An isoleucine, flanked on its helix by a proline and a methionine, formed the heart of a hydrophobic patch on the target, a tetratricopeptide repeat protein from Thermoplasmata. An 82-residue minibinder was modelled against this site. All structures were predicted, and the effect of each substitution was inferred from those predictions rather than measured.

Target sequence: MPLFGKSAEKLCLQGEKLMAKGLYEEAIEKFGEAIELGKDNLVVRCVAELNMGVCYARLNNKEKAMEHNEKAIELVKMQKNLPAEEPEDEEEKERFYKNLLSHEVSVQAYFNKGIVMRAMDKLEESREIFDNLIKYVPWAFRVREPIFRMERFETIVAMVEKEKETIPGLIPVNYIEEQYRKLGYNKEEMEKDFKVVHPEQ

Starting binder sequence: MEELYEDLEELYEDSQDEDSEDALSPDENLGQMQYFLKRLNRARSSGEISEEEAEELYEQFAKIALSFLRKHPELIEAFLLM

Here is the predicted structure of the unmutated complex.
Amino acid sequence: MPLFGKSAEKLCLQGEKLMAKGLYEEAIEKFGEAIELGKDNLVVRCVAELNMGVCYARLNNKEKAMEHNEKAIELVKMQKNLPAEEPEDEEEKERFYKNLLSHEVSVQAYFNKGIVMRAMDKLEESREIFDNLIKYVPWAFRVREPIFRMERFETIVAMVEKEKETIPGLIPVNYIEEQYRKLGYNKEEMEKDFKVVHPEQ
Amino acid sequence: MEELYEDLEELYEDSQDEDSEDALSPDENLGQMQYFLKRLNRARSSGEISEEEAEELYEQFAKIALSFLRKHPELIEAFLLM
């Protein structure tokens, strides 16, 4: 049987191209084939698990999304010979995260985990994840920070629209400011978010 | 790198084309942007492009992505999943 027509890496690439077309169920099948073919290849497995997590999240299967995100992180820990659980000692914990988050797959899996946790209404756990990412990999936020600001603003606007019986799209700014304060954000953060959403106002 | 700059221009043009028979759906545009960002990240980490080139590409990409997401706010959360 020839192995030259398939490789785990090639199957992963095919899965990524399917993802770019929005064909998430087909992509999951390719990543599953990649994992099966490359059982002993931790590099391929962690990438495939990461991407399966994304696909399941896009299909609104939060439980499987979390499962695959956590598996990707587990595989990186195995590659780096890290313990399964974060250490309790603060100095050891810092070394643990510096090592773990030096790997691109871990960074992406933690980002995705944070997003899925927000969708599961686990806001405090999500915040802790993003706080660690900001601390250890601030460069990963270069493109993502303004997008996070947009997402926060739109979420808060939606909360106000639900609570205040306002006309959609015609919300008094002071209602939005009040909601930001209730959630622990100051006016400066609101103004930064608003500028990203409405750059010419 | 010249290929990344050309791909970025295509992303911009595709994101602006809503009416032609060849127009990409919003979900397809999203996927192409995410794929481009993954390629840019790999090019930076591998040293294929300099930090200076990467910064320029990130800045231009961010403008294109933000403009797209302002038109499609329902896709903001999905964009963050990579």

That isoleucine, target Ile147, met binder Leu66, Leu69, Phe79 and Leu80. Nearby, binder Tyr58 and Phe61 covered target Val143, and the binder's tail reached target Asn112 and Ile115. Each variant was built on the best design so far, called the template. Substitutions always refer to the binder.

## Variant 1

Our model suggested that Gln60Arg/Ser67Arg/Pro73Lys hindered recognition of the target. Lys73, in helix 4, kept the proline's contact with target Glu154 and added a salt bridge, while neither arginine found a lasting partner. Binder Leu37 lost its contact with target Val143. A well-matched charge pair was evidently not enough to carry this combination.

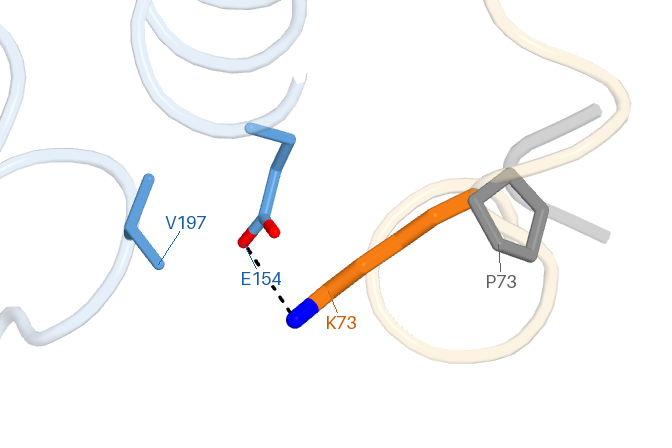
Pro73Lys beside target Glu154 and Val197, with the old side chain in gray, the new one in orange and target residues in blue. In every panel, a dashed line is a polar contact in that particular model; the text counts only contacts that most of the models share.

## Variant 2

Predicted binding after Asp14Arg/Ser45Arg/Pro73Lys was reduced. Arg45 formed a salt bridge with target Glu104 where serine had no stable partner, Lys73 again paired with target Glu154, and Arg14 stayed unengaged. Some packing was gained elsewhere, but binder Leu37, Leu66 and Leu69 lost target Val143, Ile147 and Met150, respectively. These hydrophobic losses may have outweighed both bridges.

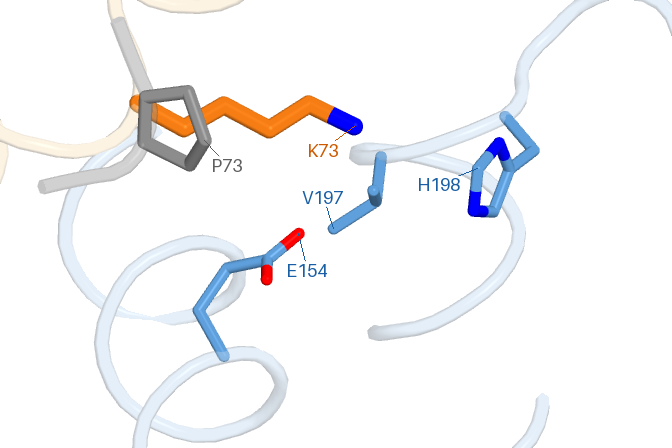
Pro73Lys with target Glu154, Val197 and His198.

## Variant 3

The Arg70Asn/Ile76Met/Leu81Ser mutant was expected to bind far less avidly than the template. It could not be placed reliably, leaving only the old contacts as clues. Binder Arg70 and Ile76 had both leaned on target Met150, and binder Leu81 on target Ala57, Asn112 and Ile115. A small, polar serine would cover that surface poorly, though any of the three substitutions could have contributed.

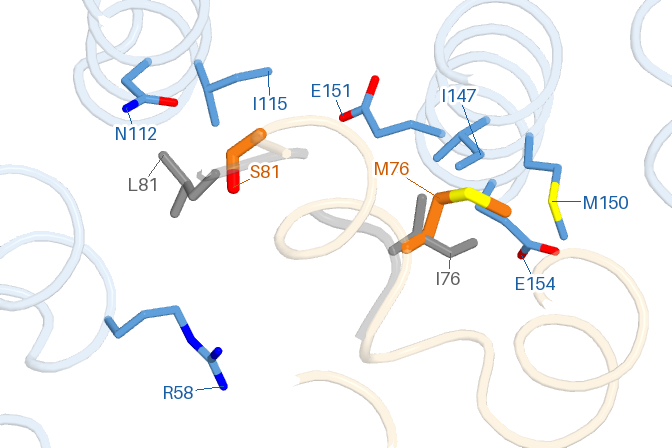
Leu81Ser and Ile76Met laid onto the template's pose, near target Asn112, Ile115, Met150 and Glu151.

## Variant 4

Our model suggested that Glu28Arg/Tyr58Phe/Leu81Lys severely hindered recognition. No dependable binding mode emerged. Binder Glu28 had only grazed the target, while Tyr58 had rested on target Arg142 and Val143. Phenylalanine preserved that ring, whereas Lys81 brought a charge to a largely nonpolar contact, making it a plausible but unproven cause.

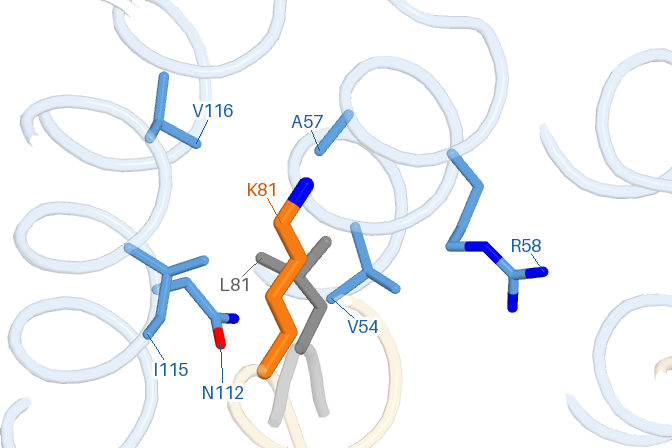
Leu81Lys laid onto the template's pose, among target Ala57, Arg58, Asn112 and Ile115.

## Variant 5

Computed binding after Ser45Arg/Leu66Val/Pro73Lys was greatly improved. Val66, in helix 3, retained leucine's contacts with target Pro146, Ile147 and Met150 and added Val196. Arg45 and Lys73 formed salt bridges with target Glu104 and Glu154, respectively. Binder Arg70 also paired with target Glu154, while giving up a hydrogen bond to the target backbone.

Variant 2 had shared two of these substitutions, so the difference lay in adding Val66, keeping binder Asp14, or both. The compact valine may have let the helix settle against the patch while the salt bridges formed. All three substitutions entered the template.

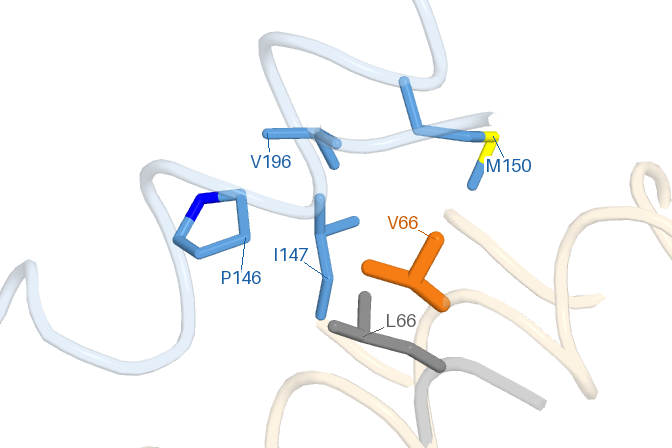
Leu66Val against target Pro146, Ile147, Met150 and Val196.

## Variant 6

The Lys38Asn/Leu81Phe/Met82Ile mutant was predicted to bind much less avidly than the new template. Position 38 remained marginal. Phe81 exchanged target Asn112 for Val116, and the backbone hydrogen bond from position 82 moved from target Asn112 to Arg144. Binder Leu80 lost target Ile115, and binder Arg45 lost its salt bridge. The bulkier ring may have displaced the tail.

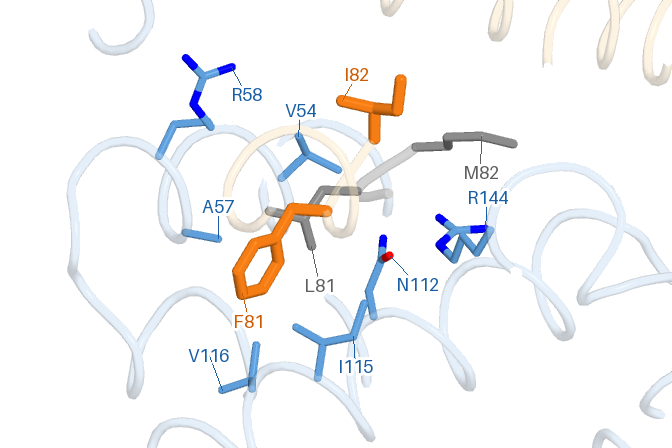
Leu81Phe and Met82Ile with target Ala57, Asn112, Ile115, Val116 and Arg144.

## Variant 7

Our model suggested that Ile76Phe/Glu77Lys/Leu80Val strongly impaired recognition, and the binder's placement became uncertain. Leu80 had nestled among target Ile115, Arg144, Ile147 and Phe148, a pocket that valine may have been too short to fill. Enlarging Ile76 beside target Met150 and reversing the charge of Glu77 beside target Ile115 could also have mattered.

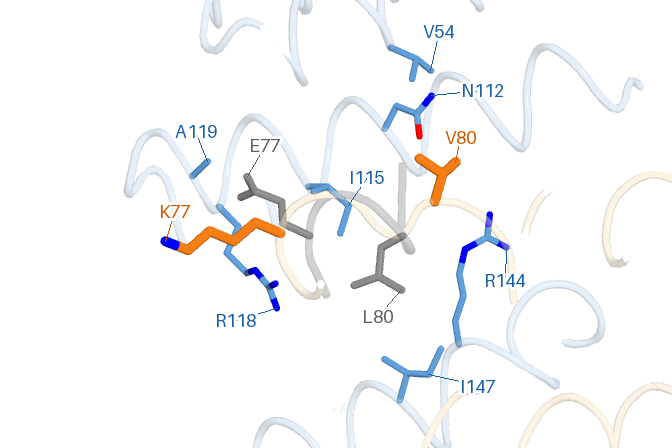
Leu80Val and Glu77Lys laid onto the template's pose, near target Ile115, Arg118, Arg144 and Ile147.

## Variant 8

Modelled binding after Ala62Gln/Ile76Val/Met82Phe was sharply reduced. Gln62 added hydrogen bonds to target Arg142, and Phe82 added packing against target Gln108, Phe111, Ala140 and Arg144. However, the shorter Val76 no longer reached target Met150, and binder Val66 lost target Ile147. The new contacts apparently could not make up for a looser hold on the central patch.

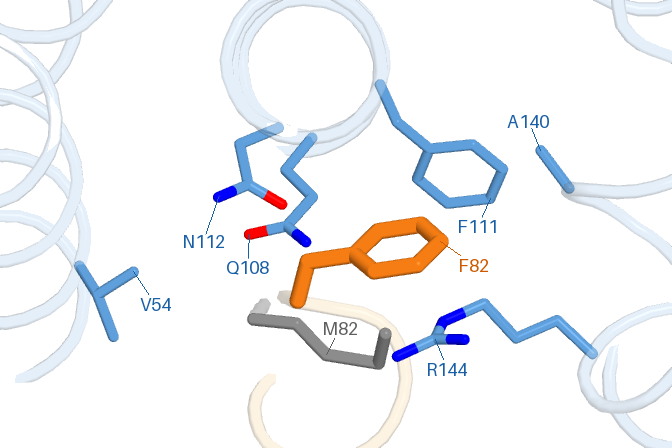
Met82Phe with target Gln108, Phe111, Asn112, Ala140 and Arg144.

## Variant 9

The Gln60Lys/Leu69Phe/Leu80Phe mutant was expected to bind less avidly than the template. Lys60 found no regular partner, and Phe69 touched target Ile147 as leucine had. Phe80 kept target Arg144 and Ile147 but lost Ile115 and Phe148, while binder Ile76 slipped off target Met150. The rings preserved hydrophobicity but perhaps fitted less well than the branched leucines.

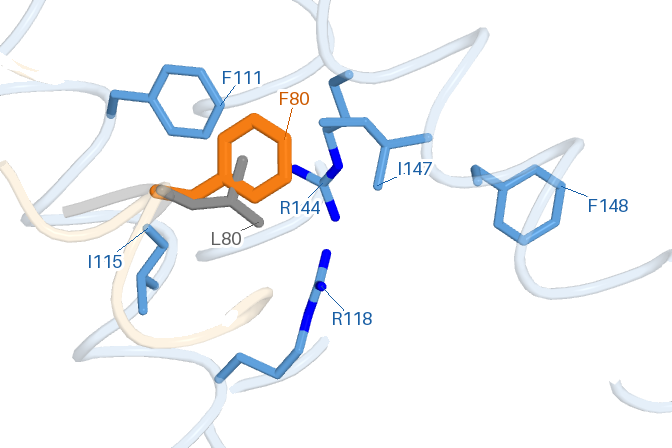
Leu80Phe among target Ile115, Arg144, Ile147 and Phe148.

## Variant 10

Our model suggested that Tyr58Pro/Leu69Ser/Phe79Val greatly hindered recognition. It gave no trustworthy complex. All three original side chains had covered the target stretch from Arg142 to Ile147, and each replacement was smaller. Proline, which lacks a backbone amide hydrogen, may also have disrupted binder helix 3.

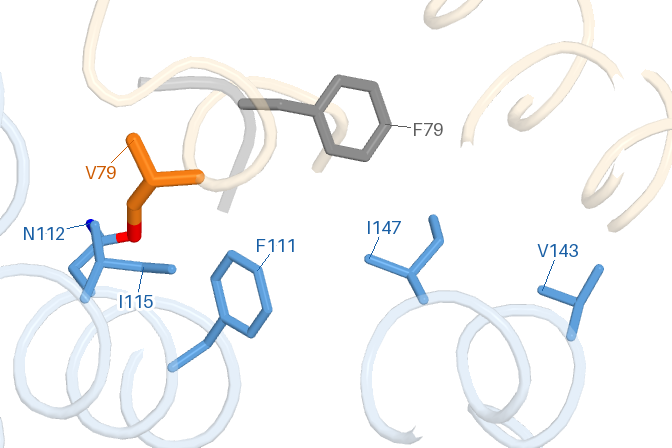
Phe79Val with target Phe111, Val143 and Ile147.

## Variant 11

Predicted binding after Phe61Asp/Glu77Tyr/Met82Gln fell steeply, and the binder shifted on the target. Asp61 traded aromatic packing on target Val143 for a salt bridge with target Arg144. Tyr77 spread from target Ile115 toward Val54 and Arg58, and the backbone of Gln82 bonded to target Glu104 instead of Asn112. Binder Arg45 and Glu55 lost their salt bridges, so the new contacts seemed to come at the expense of the established arrangement.

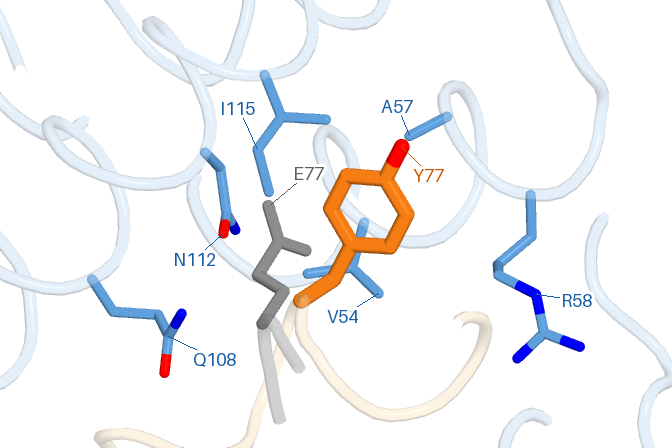
Glu77Tyr near target Val54, Arg58, Asn112 and Ile115, with the old binder laid onto the new pose.

## Variant 12

The Arg45Tyr/Arg70Thr/Lys73Glu mutant was predicted to bind far less avidly than the template, with no credible docking arrangement. The substitutions removed the positive charges that had paired with target Glu104 and Glu154. Glu73 would also face the latter acid and probably repel it, although the individual effects were not separated.

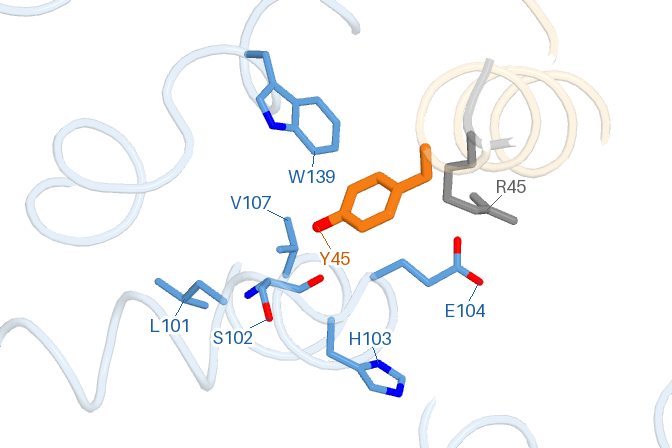
Arg45Tyr beside target Glu104, Val107 and Trp139.

## Variant 13

Our model suggested that Tyr5Phe/Leu37Phe/Leu81Ile enhanced recognition. Phe37, in helix 2, sat against target Val143, which leucine had only brushed, while binder Phe79 relinquished that contact. Ile81 preserved packing with target Ala57, Asn112 and Ile115 and added Val54. Position 5 made no consistent contact before or after. A closer hydrophobic fit at 37, 81 or both was the likely explanation, and all three substitutions were carried forward.

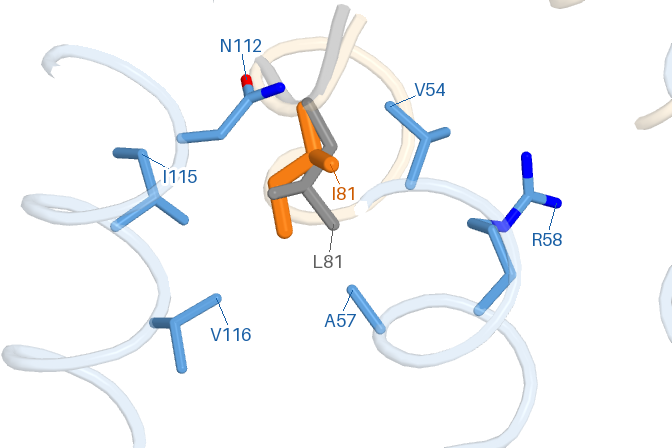
Leu81Ile among target Val54, Ala57, Asn112 and Ile115.

## Variant 14

Computed binding after Leu69Asn/Lys73Gly/Leu80Gln was greatly reduced relative to the updated template, and the interface could not be modelled with confidence. Both leucines had touched target Ile147, a surface that offers polar amides no side-chain hydrogen bonds. Glycine removed the side chain resting on target Glu154 and may have loosened binder helix 4.

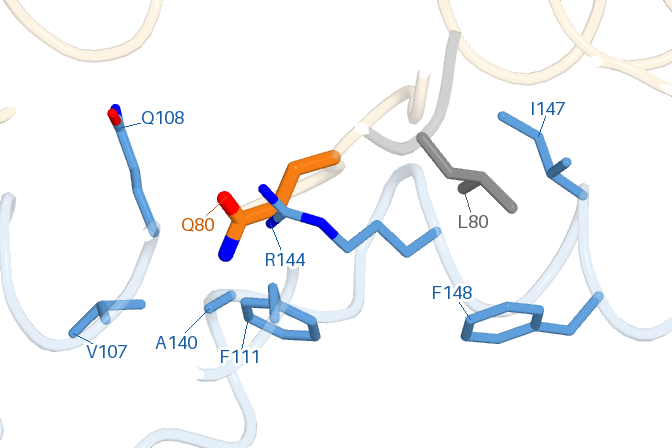
Leu80Gln laid onto the template's pose, near target Phe111, Arg144, Ile147 and Phe148.

## Variant 15

The Leu30Ile/Leu69Ile/Leu80Thr mutant was expected to bind much less avidly than the template, and its position was unresolved. Leu30 had scarcely met target Arg58, and Leu69 had lain on target Ile147. Thr80 offered a shorter, more polar group to the pocket beside target Phe148. All three replacements also branch at the beta carbon, which may have weakened their helices.

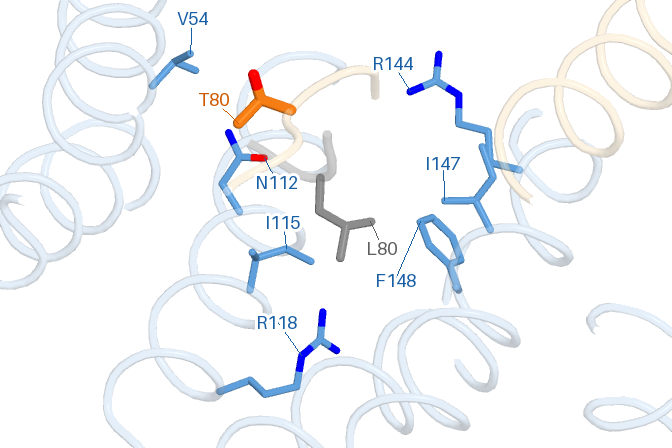
Leu80Thr with target Ile115, Arg144, Ile147 and Phe148.

## Final design and target preferences

Variant 13 was the best design, with predicted binding far better than at the start. It carried Tyr5Phe/Leu37Phe/Ser45Arg/Leu66Val/Pro73Lys/Leu81Ile.

Final binder sequence: MEELFEDLEELYEDSQDEDSEDALSPDENLGQMQYFFKRLNRARRSGEISEEEAEELYEQFAKIAVSFLRKHKELIEAFLIM

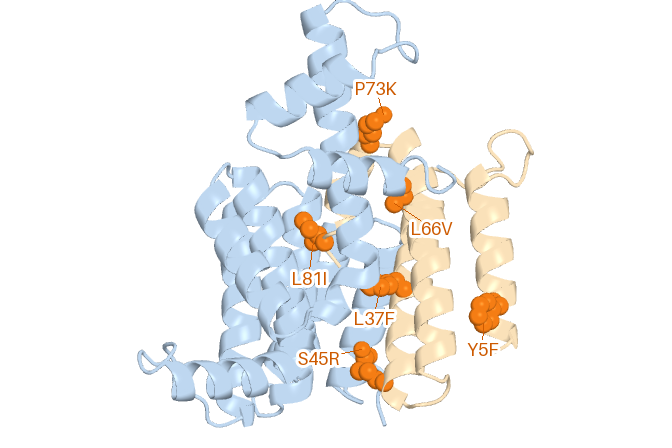
The final complex, with the target in pale blue, the binder in pale orange and side chains changed from the start as orange spheres.

The predictions favored closely fitted aliphatic side chains: binder Val66, Leu69 and Ile76 over the patch around target Ile147 and Met150, binder Leu80 between target Ile115 and Phe148, and isoleucine or leucine at binder position 81. Binder aromatics at 37, 58, 61 and 79 covered target Arg142, Val143 and Ile147. Around this core, the preferred design set binder Arg45, Arg70 and Lys73 against target Glu104 and Glu154, binder Glu55 against target Arg142, and the backbone of binder Met82 against target Asn112.

Because substitutions came in groups, rules for single positions remained inferences. The predictions disfavored variants with polar or aromatic residues at binder positions 80 and 81, a shorter side chain at 80, or the loss of the positive charges facing the target's glutamates. Added salt bridges and hydrogen bonds were favored only when the hydrophobic core stayed seated.